# Sequence changes in a minibinder against a carboxypeptidase regulatory-like domain-containing protein

The target was a carboxypeptidase regulatory-like domain-containing protein.

Target sequence: MSKKRVIISTAILTLITASSFKAVDFCKRQGIKGKVYFVSGNQMPSPDIPTPEPKPIKTSLYIFELTNISQVTGKKGSPFYTSINTRLVKEVRSNSEGRFKVRLDAGEYSVFTKKGDLFYANTFDQFNNIASVKVVPGSFAELNVRIDYDAAY

Starting binder sequence: GKELDFKLSLIYENDKKGNKVPSYFKIYYYDPKKKKFEKTLFPINAKLYKSEKDLKIYLKKFARRYLQ

Backbone model:
Amino acid sequence: MSKKRVIISTAILTLITASSFKAVDFCKRQGIKGKVYFVSGNQMPSPDIPTPEPKPIKTSLYIFELTNISQVTGKKGSPFYTSINTRLVKEVRSNSEGRFKVRLDAGEYSVFTKKGDLFYANTFDQFNNIASVKVVPGSFAELNVRIDYDAAY
Amino acid sequence: GKELDFKLSLIYENDKKGNKVPSYFKIYYYDPKKKKFEKTLFPINAKLYKSEKDLKIYLKKFARRYLQ
Repeated sequence: MSKKRVIISTAILTLITASSFKAVDFCKRQGIKGKVYFVSGNQMPSPDIPTPEPKPIKTSLYIFELTNISQVTGKKGSPFYTSINTRLVKEVRSNSEGRFKVRLDAGEYSVFTKKGDLFYANTFDQFNNIASVKVVPGSFAELNVRIDYDAAY
Repeated sequence: GKELDFKLSLIYENDKKGNKVPSYFKIYYYDPKKKKFEKTLFPINAKLYKSEKDLKIYLKKFARRYLQ
């Protein structure tokens, strides 16, 4: 009766499961991806003049923990913020085609851009969380970011 | 949908003379694809409009196109 085959098999299984768990944490395929557009000029339609097209832009995106309007500093009613009072999780740059992709833990985030020293985001959910996006396990959330503070409406 | 439900509101700031002028407008709407409500804030250049009545007319047209 060979007992050593059983013992060896049990030990190998234990080591494999521990190593696989750590490797899965480093290789998670989840986060945020999308495109960044810059919108400028007169956005009101005219019979004689077409509305300027949004342009993809290479810029930095600042991904914070989910941020409510009560957690920022800035002028009331303005989409510009002097400080964001939650944790910065990651900074990512879009490419020349405006595309970006970032790996994140599952959870909820707020995504900002900058103009000079001011953070910018102009979308809100019904609870006044700013530019929120949810990352579910195992997938990339699609987010298109529209930077339109130089547009004329 | 056939008619998109949205709410349009203006945000005012004081100019240098103390007069209230529209500076931003907000569109509040339900996105049926995302199954959530969103608010989006847009800057206004009030100098492009002859009156606040004209401004509101143009902003309603813009909101309908933006939400399509």

All structures and binding outcomes were computed predictions, with no experiment behind them.

## 1. K36R+P43V

K36R+P43V was expected to be a much weaker binder than the starting design, the first reference. In the binder's third strand, P43 had rested against target Y149 and Y153, while K36 only grazed target S132. The variant could not be placed reliably. Losing proline's fit against the tyrosines was a plausible cause, although neither change was isolated.

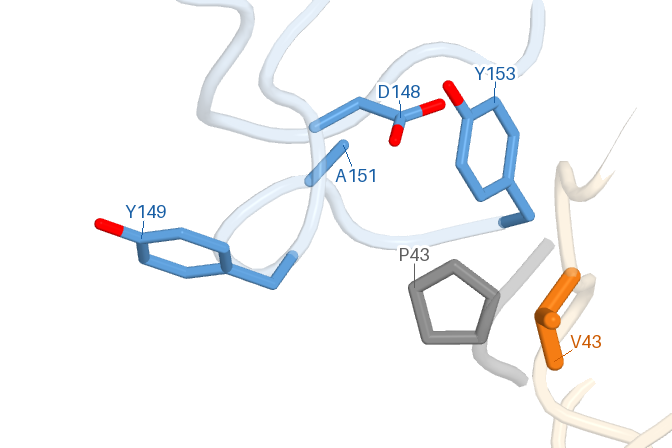
P43V, overlaid on the reference pose near target Y149 and Y153, with the old side chain gray, the new one orange and target residues blue. Each close-up shows one of several predicted models, with close polar atoms joined by dashes; a bond that most other predictions lack is treated as absent in the text.

## 2. L41Y+P43D

With L41Y+P43D, a weaker binder was expected, in a different pose. Binder Y41 still touched target P79, but traded leucine's contact with target F124 for Y149. Backbone pairing with target N122 moved from position 41 to D43, which formed a salt bridge with target R146 but lay near the like-charged D148. Repulsion and the loss of proline's packing may have outweighed that bridge.

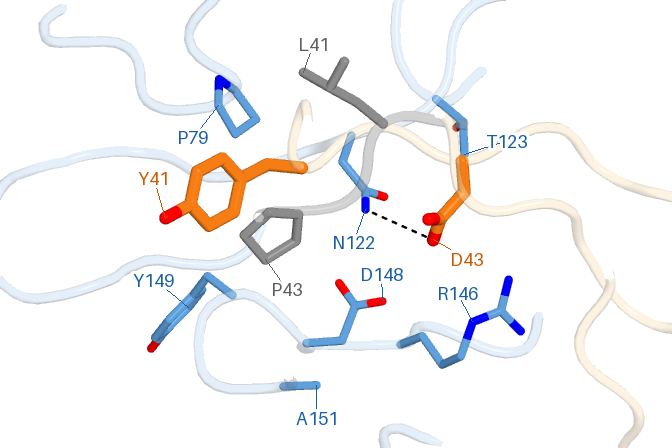
L41Y+P43D among target P79, N122, R146, D148 and Y149.

## 3. E38M

E38M alone was expected to make a far weaker binder, and no dependable pose emerged. Binder E38 had only brushed target F124, so its contacts did not explain the loss.

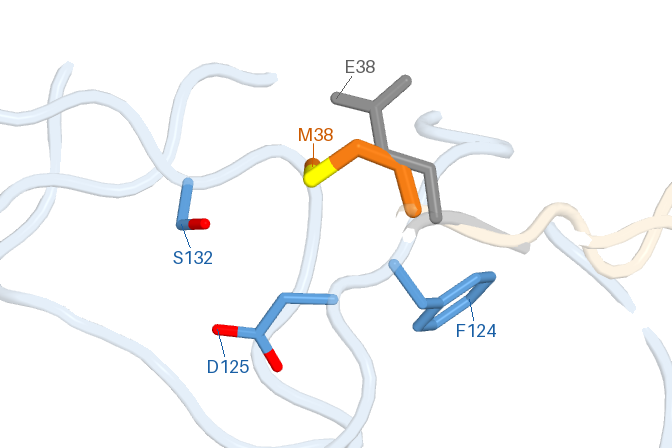
E38M beside target F124, D125 and S132.

## 4. I11L+F37W+N45T+R65F

I11L+F37W+N45T+R65F was expected to bind about as well as the reference, which was retained. Binder L11 sat more closely on target G77, and W37 remained marginal. Binder T45 kept the backbone bond to target Y153, and F65 the contact with target P45. Elsewhere, binder Y49 lost its hold on target Y153, perhaps offsetting any gain.

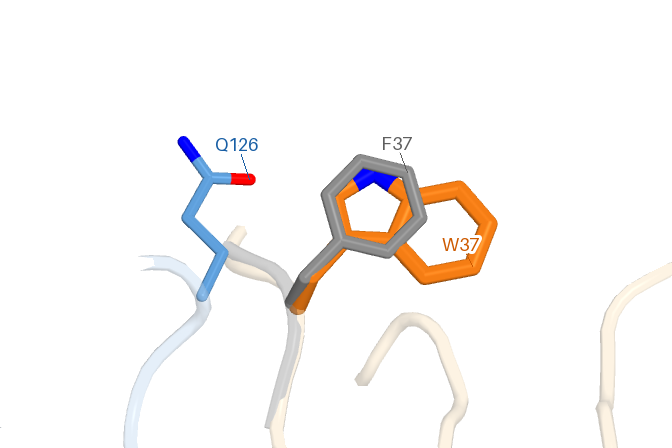
F37W next to target Q126.

## 5. K26A+K39R

K26A+K39R was expected to be a stronger binder and became the reference. Binder position 26 had no lasting target contact before or after. R39, like the lysine, paired backbones with target F124, lay against it and hydrogen-bonded to target N128.

The gains appeared elsewhere. Binder K36 formed a salt bridge with target D125, F37 a backbone hydrogen bond to target Q126, and L48 a contact with target N42, although R65 drew away from target P45. Arginine's broad guanidinium group may have steadied the strand, but its effect could not be separated from that of K26A.

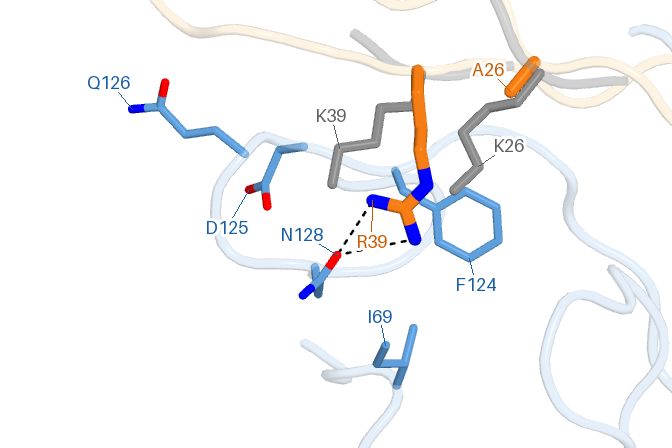
K26A+K39R with target F124, D125, Q126 and N128.

## 6. Y12K+Y28N+F37N+I44V

Y12K+Y28N+F37N+I44V left expected binding essentially unchanged and was not adopted. Binder positions 12, 28 and 44 made little or no target contact. N37 preserved phenylalanine's backbone bonds to target Q126 and added another hydrogen bond, suggesting that an aromatic ring was dispensable there.

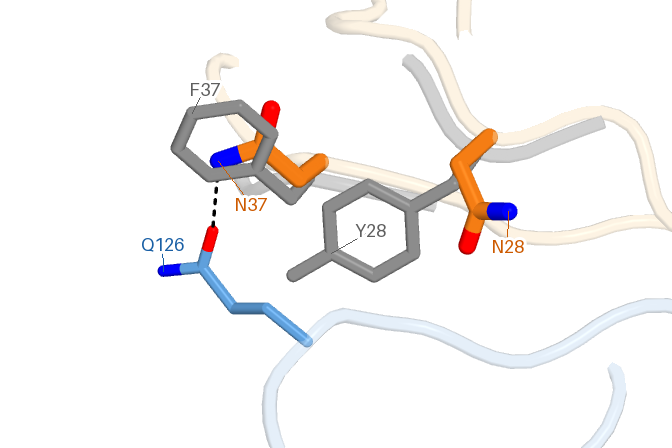
Y28N+F37N near target Q126.

## 7. N45Y

The N45Y variant was expected to be a weaker binder. The loop asparagine had skimmed target A152 and Y153, whereas tyrosine settled against A152. However, binder P43 lost its backbone bond to target Y153, and K36 and F37 lost bonds to target D125 and Q126. The bulky ring may have gained local packing by displacing the strand.

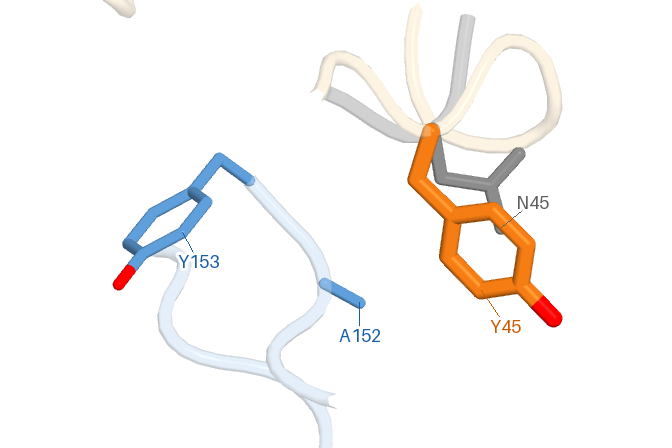
N45Y beside target A152 and Y153.

## 8. I11Q+L41D

For I11Q+L41D, the expectation was a much weaker binder, without a trustworthy pose. Binder I11 had scarcely reached target G77, but L41 had nestled against target P79 and F124. Placing a carboxylate on that nonpolar patch was probably the more costly change.

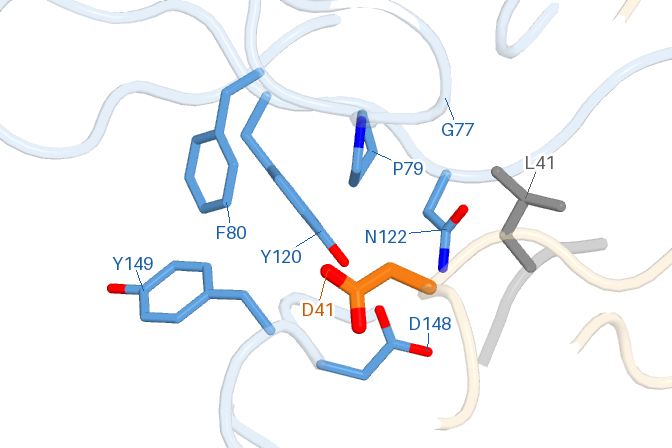
L41D near target P79, N122, D148 and Y149.

## 9. E38I+T40Y+L41K+F42Y

E38I+T40Y+L41K+F42Y was also expected to be a far weaker binder, and its placement was uncertain. Binder T40 had hydrogen-bonded to target T123, L41 had covered target P79 and F124, and F42 had met target Y153. A charge at position 41 was again suspect, but so was removing E38, whose replacement alone had already been damaging.

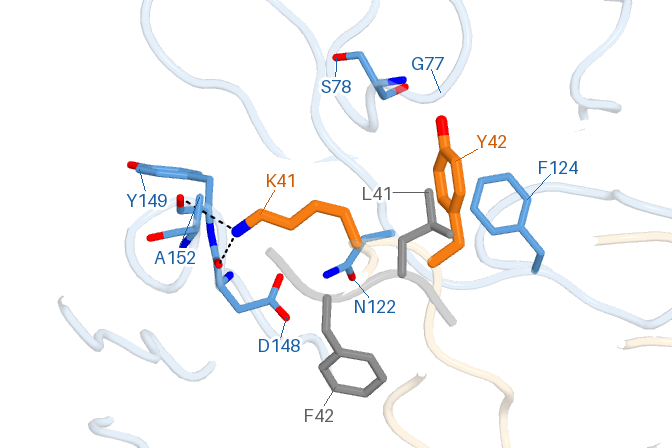
L41K+F42Y with target N122, F124, D148 and Y149.

## 10. E13Q+F37Y+P43A+I44N

E13Q+F37Y+P43A+I44N was expected to yield a much weaker binder, with no reliable complex. Glutamine removed the charge behind binder E13's salt bridge to target K75, and alanine removed the proline ring that met target Y149 and Y153. Either loss could have mattered, and the four changes could not be disentangled here.

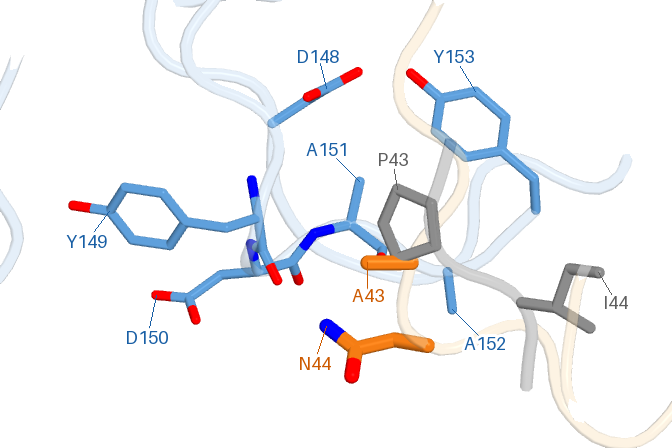
P43A+I44N, overlaid on the reference pose near target Y149, A152 and Y153.

## 11. F37Y

On its own, F37Y was expected to give a comparable binder, and the reference stood. Tyrosine kept the backbone pairing with target Q126 but lost phenylalanine's other contacts there, while binder N45 and L48 gained packing on target A152. F37Y alone was therefore unlikely to explain the preceding result.

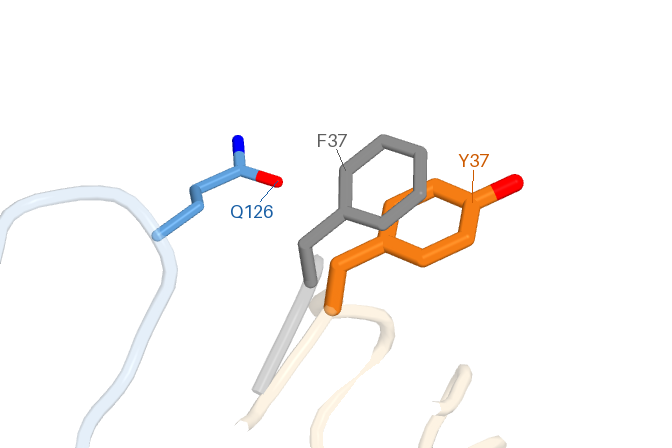
F37Y beside target Q126.

## 12. I11V+E13V+F42E+R65K

The combination I11V+E13V+F42E+R65K was expected to be a far weaker binder and could not be positioned with confidence. Binder I11 and R65 had been peripheral. The likelier causes were valine's inability to bond with target K75 and the introduction of a charge where binder F42 had leaned on target Y153.

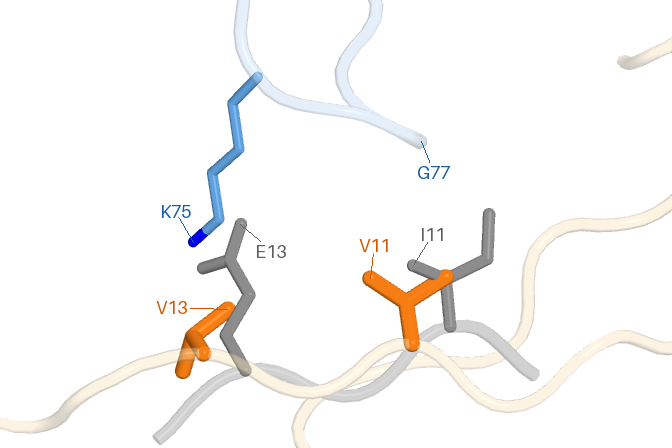
I11V+E13V, overlaid on the reference pose near target K75 and G77.

## 13. Y24F+F25L+F42A+Y66L

Y24F+F25L+F42A+Y66L was expected to produce a weaker binder. Binder F24 preserved the contact with target P79. Around target Y153, binder L25 lost contact, A42 retained it and L66 gained it. Replacing three aromatic rings may have loosened this packing, though no single change could be blamed.

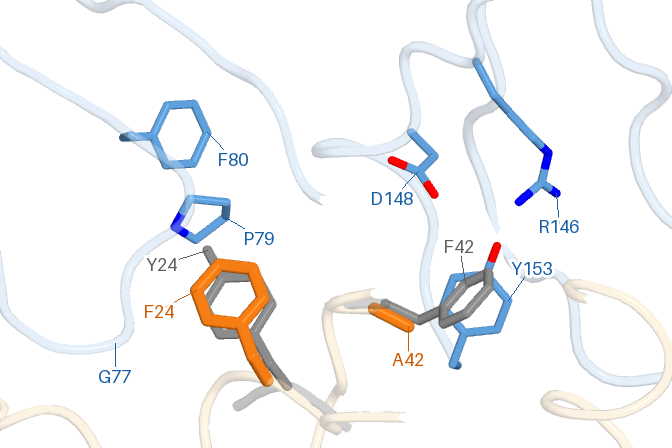
Y24F+F42A with target P79, R146 and Y153.

## 14. R39S+Y66N

With R39S+Y66N, a much weaker binder was expected. Binder S39 kept the backbone pairing with target F124, but neither packed against it nor reached target N128. Bonds to target D125 and Q126 also disappeared, as did binder position 66's faint contact with target R146. Serine was probably too short, although Y66N may have contributed.

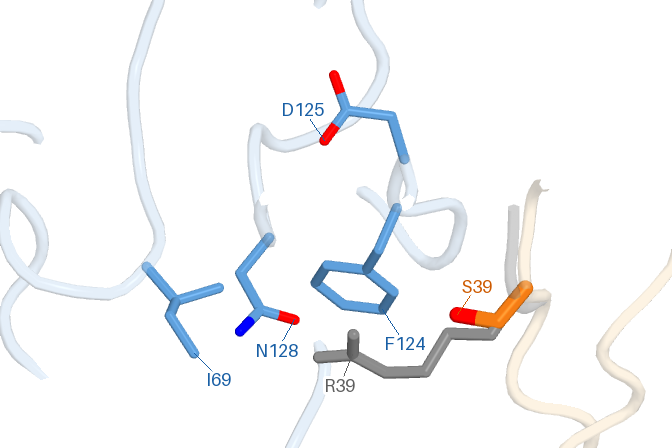
R39S near target I69, F124, D125 and N128.

## 15. T40D

T40D was expected to be a much stronger binder and became the new reference. Aspartate gave up threonine's hydrogen bond to target T123 and only lightly touched target N122, T123 and R146. Its neighbours rearranged their contacts: binder L41 exchanged one backbone hydrogen bond to target N122 for one to R146 and gained packing on N122, while binder F42 settled against target R146. The negative charge may have helped position this arginine, although no salt bridge was modelled.

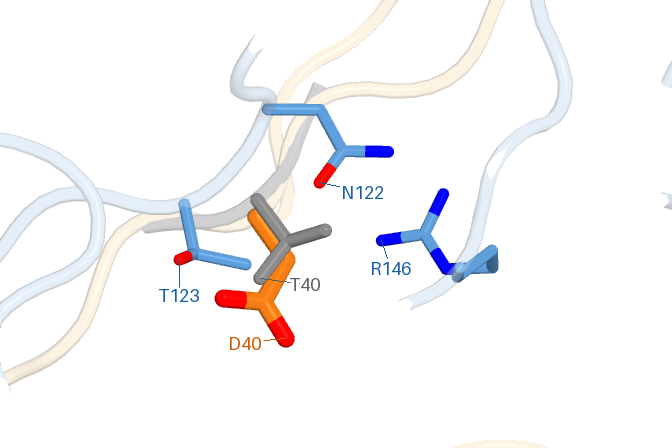
T40D beside target N122, T123 and R146.

## 16. R39W

R39W was expected to make a far weaker binder. Tryptophan retained arginine's contacts, and even added packing on target I69 and a hydrogen bond to the target D125 backbone. However, binder K36 lost its salt bridge to D125, and binder E38 and L41 lost packing on target D125 and N122, respectively. The rigid, neutral indole may have disturbed the strand around it.

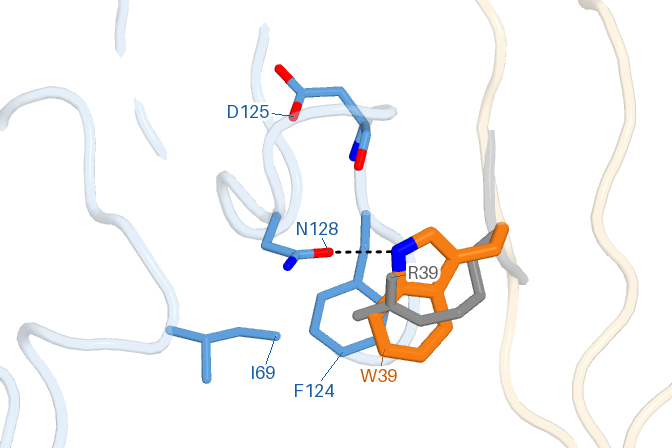
R39W with target I69, F124, D125 and N128.

## 17. K7E+E13H+F25V+K35G

K7E+E13H+F25V+K35G was expected to be a stronger binder and was carried forward as the reference. Binder H13 lost glutamate's salt bridge but stayed against target K75, adding contact with target G77 and a hydrogen bond to the target K76 backbone. Binder V25 gave up contact with target Y153, positions 7 and 35 still made none, and K36 gained contact with target Q126. Histidine's fit to the target loop was a plausible explanation, but was not tested alone.

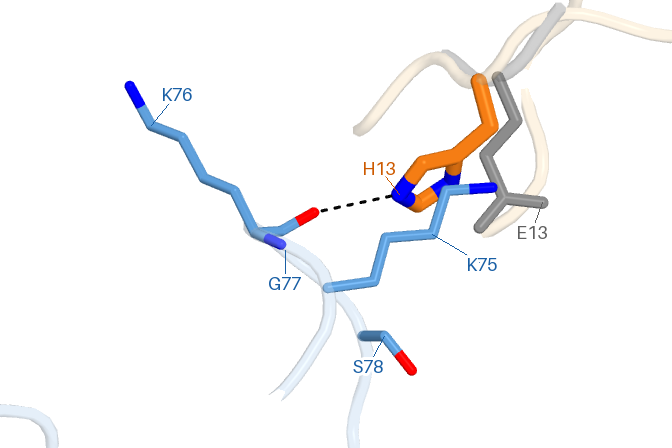
E13H beside target K75, K76, G77 and S78.

## 18. Y58L+F62E

Y58L+F62E was expected to give a much weaker binder, for which no credible pose was found. In the binder's helix, Y58 had covered target M44, P45 and Y153, and F62 had also met Y153. Shrinking one side chain and charging the other probably broke up this largely nonpolar cluster.

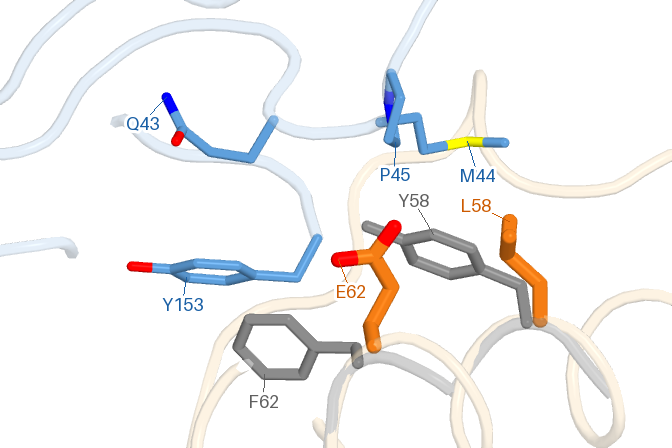
Y58L+F62E, overlaid on the reference pose near target M44, P45 and Y153.

## The final design and the target's preferences

The best design was variant 17, carrying K7E+E13H+F25V+K26A+K35G+K39R+T40D. It was expected to be a much stronger binder than the starting design, and its interface was predicted with confidence.

Final binder sequence: GKELDFELSLIYHNDKKGNKVPSYVAIYYYDPKKGKFERDLFPINAKLYKSEKDLKIYLKKFARRYLQ

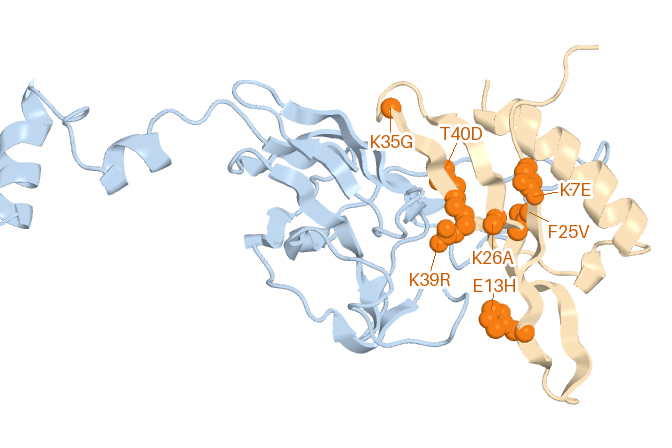
The whole final complex, with the target pale blue, the binder pale orange and side chains that differ from the start as orange spheres.

The predictions favored a binder strand whose backbone at positions 37, 39 and 41 paired with target Q126, F124 and N122. Position 37 accepted aromatic or polar side chains. Position 39 did best with long, positively charged arginine, and position 41 with nonpolar leucine against target P79 and F124. Aspartate at position 40, near target R146, was the only gain traced to a single change.

The favored designs also surrounded target Y153 with the rings of binder F42, P43, Y58 and F62, while the ring at position 25 proved dispensable. At the target's K75–G77 loop, the best design used histidine at position 13 for packing and a hydrogen bond in place of a salt bridge.

The predictions disfavored methionine at binder position 38, tryptophan at 39 and tyrosine at 45, the last two despite added local contacts. With less certainty, because the changes came in combination, they also disfavored serine at 39, charges at 41, 42 or 62, and replacement of P43 or Y58.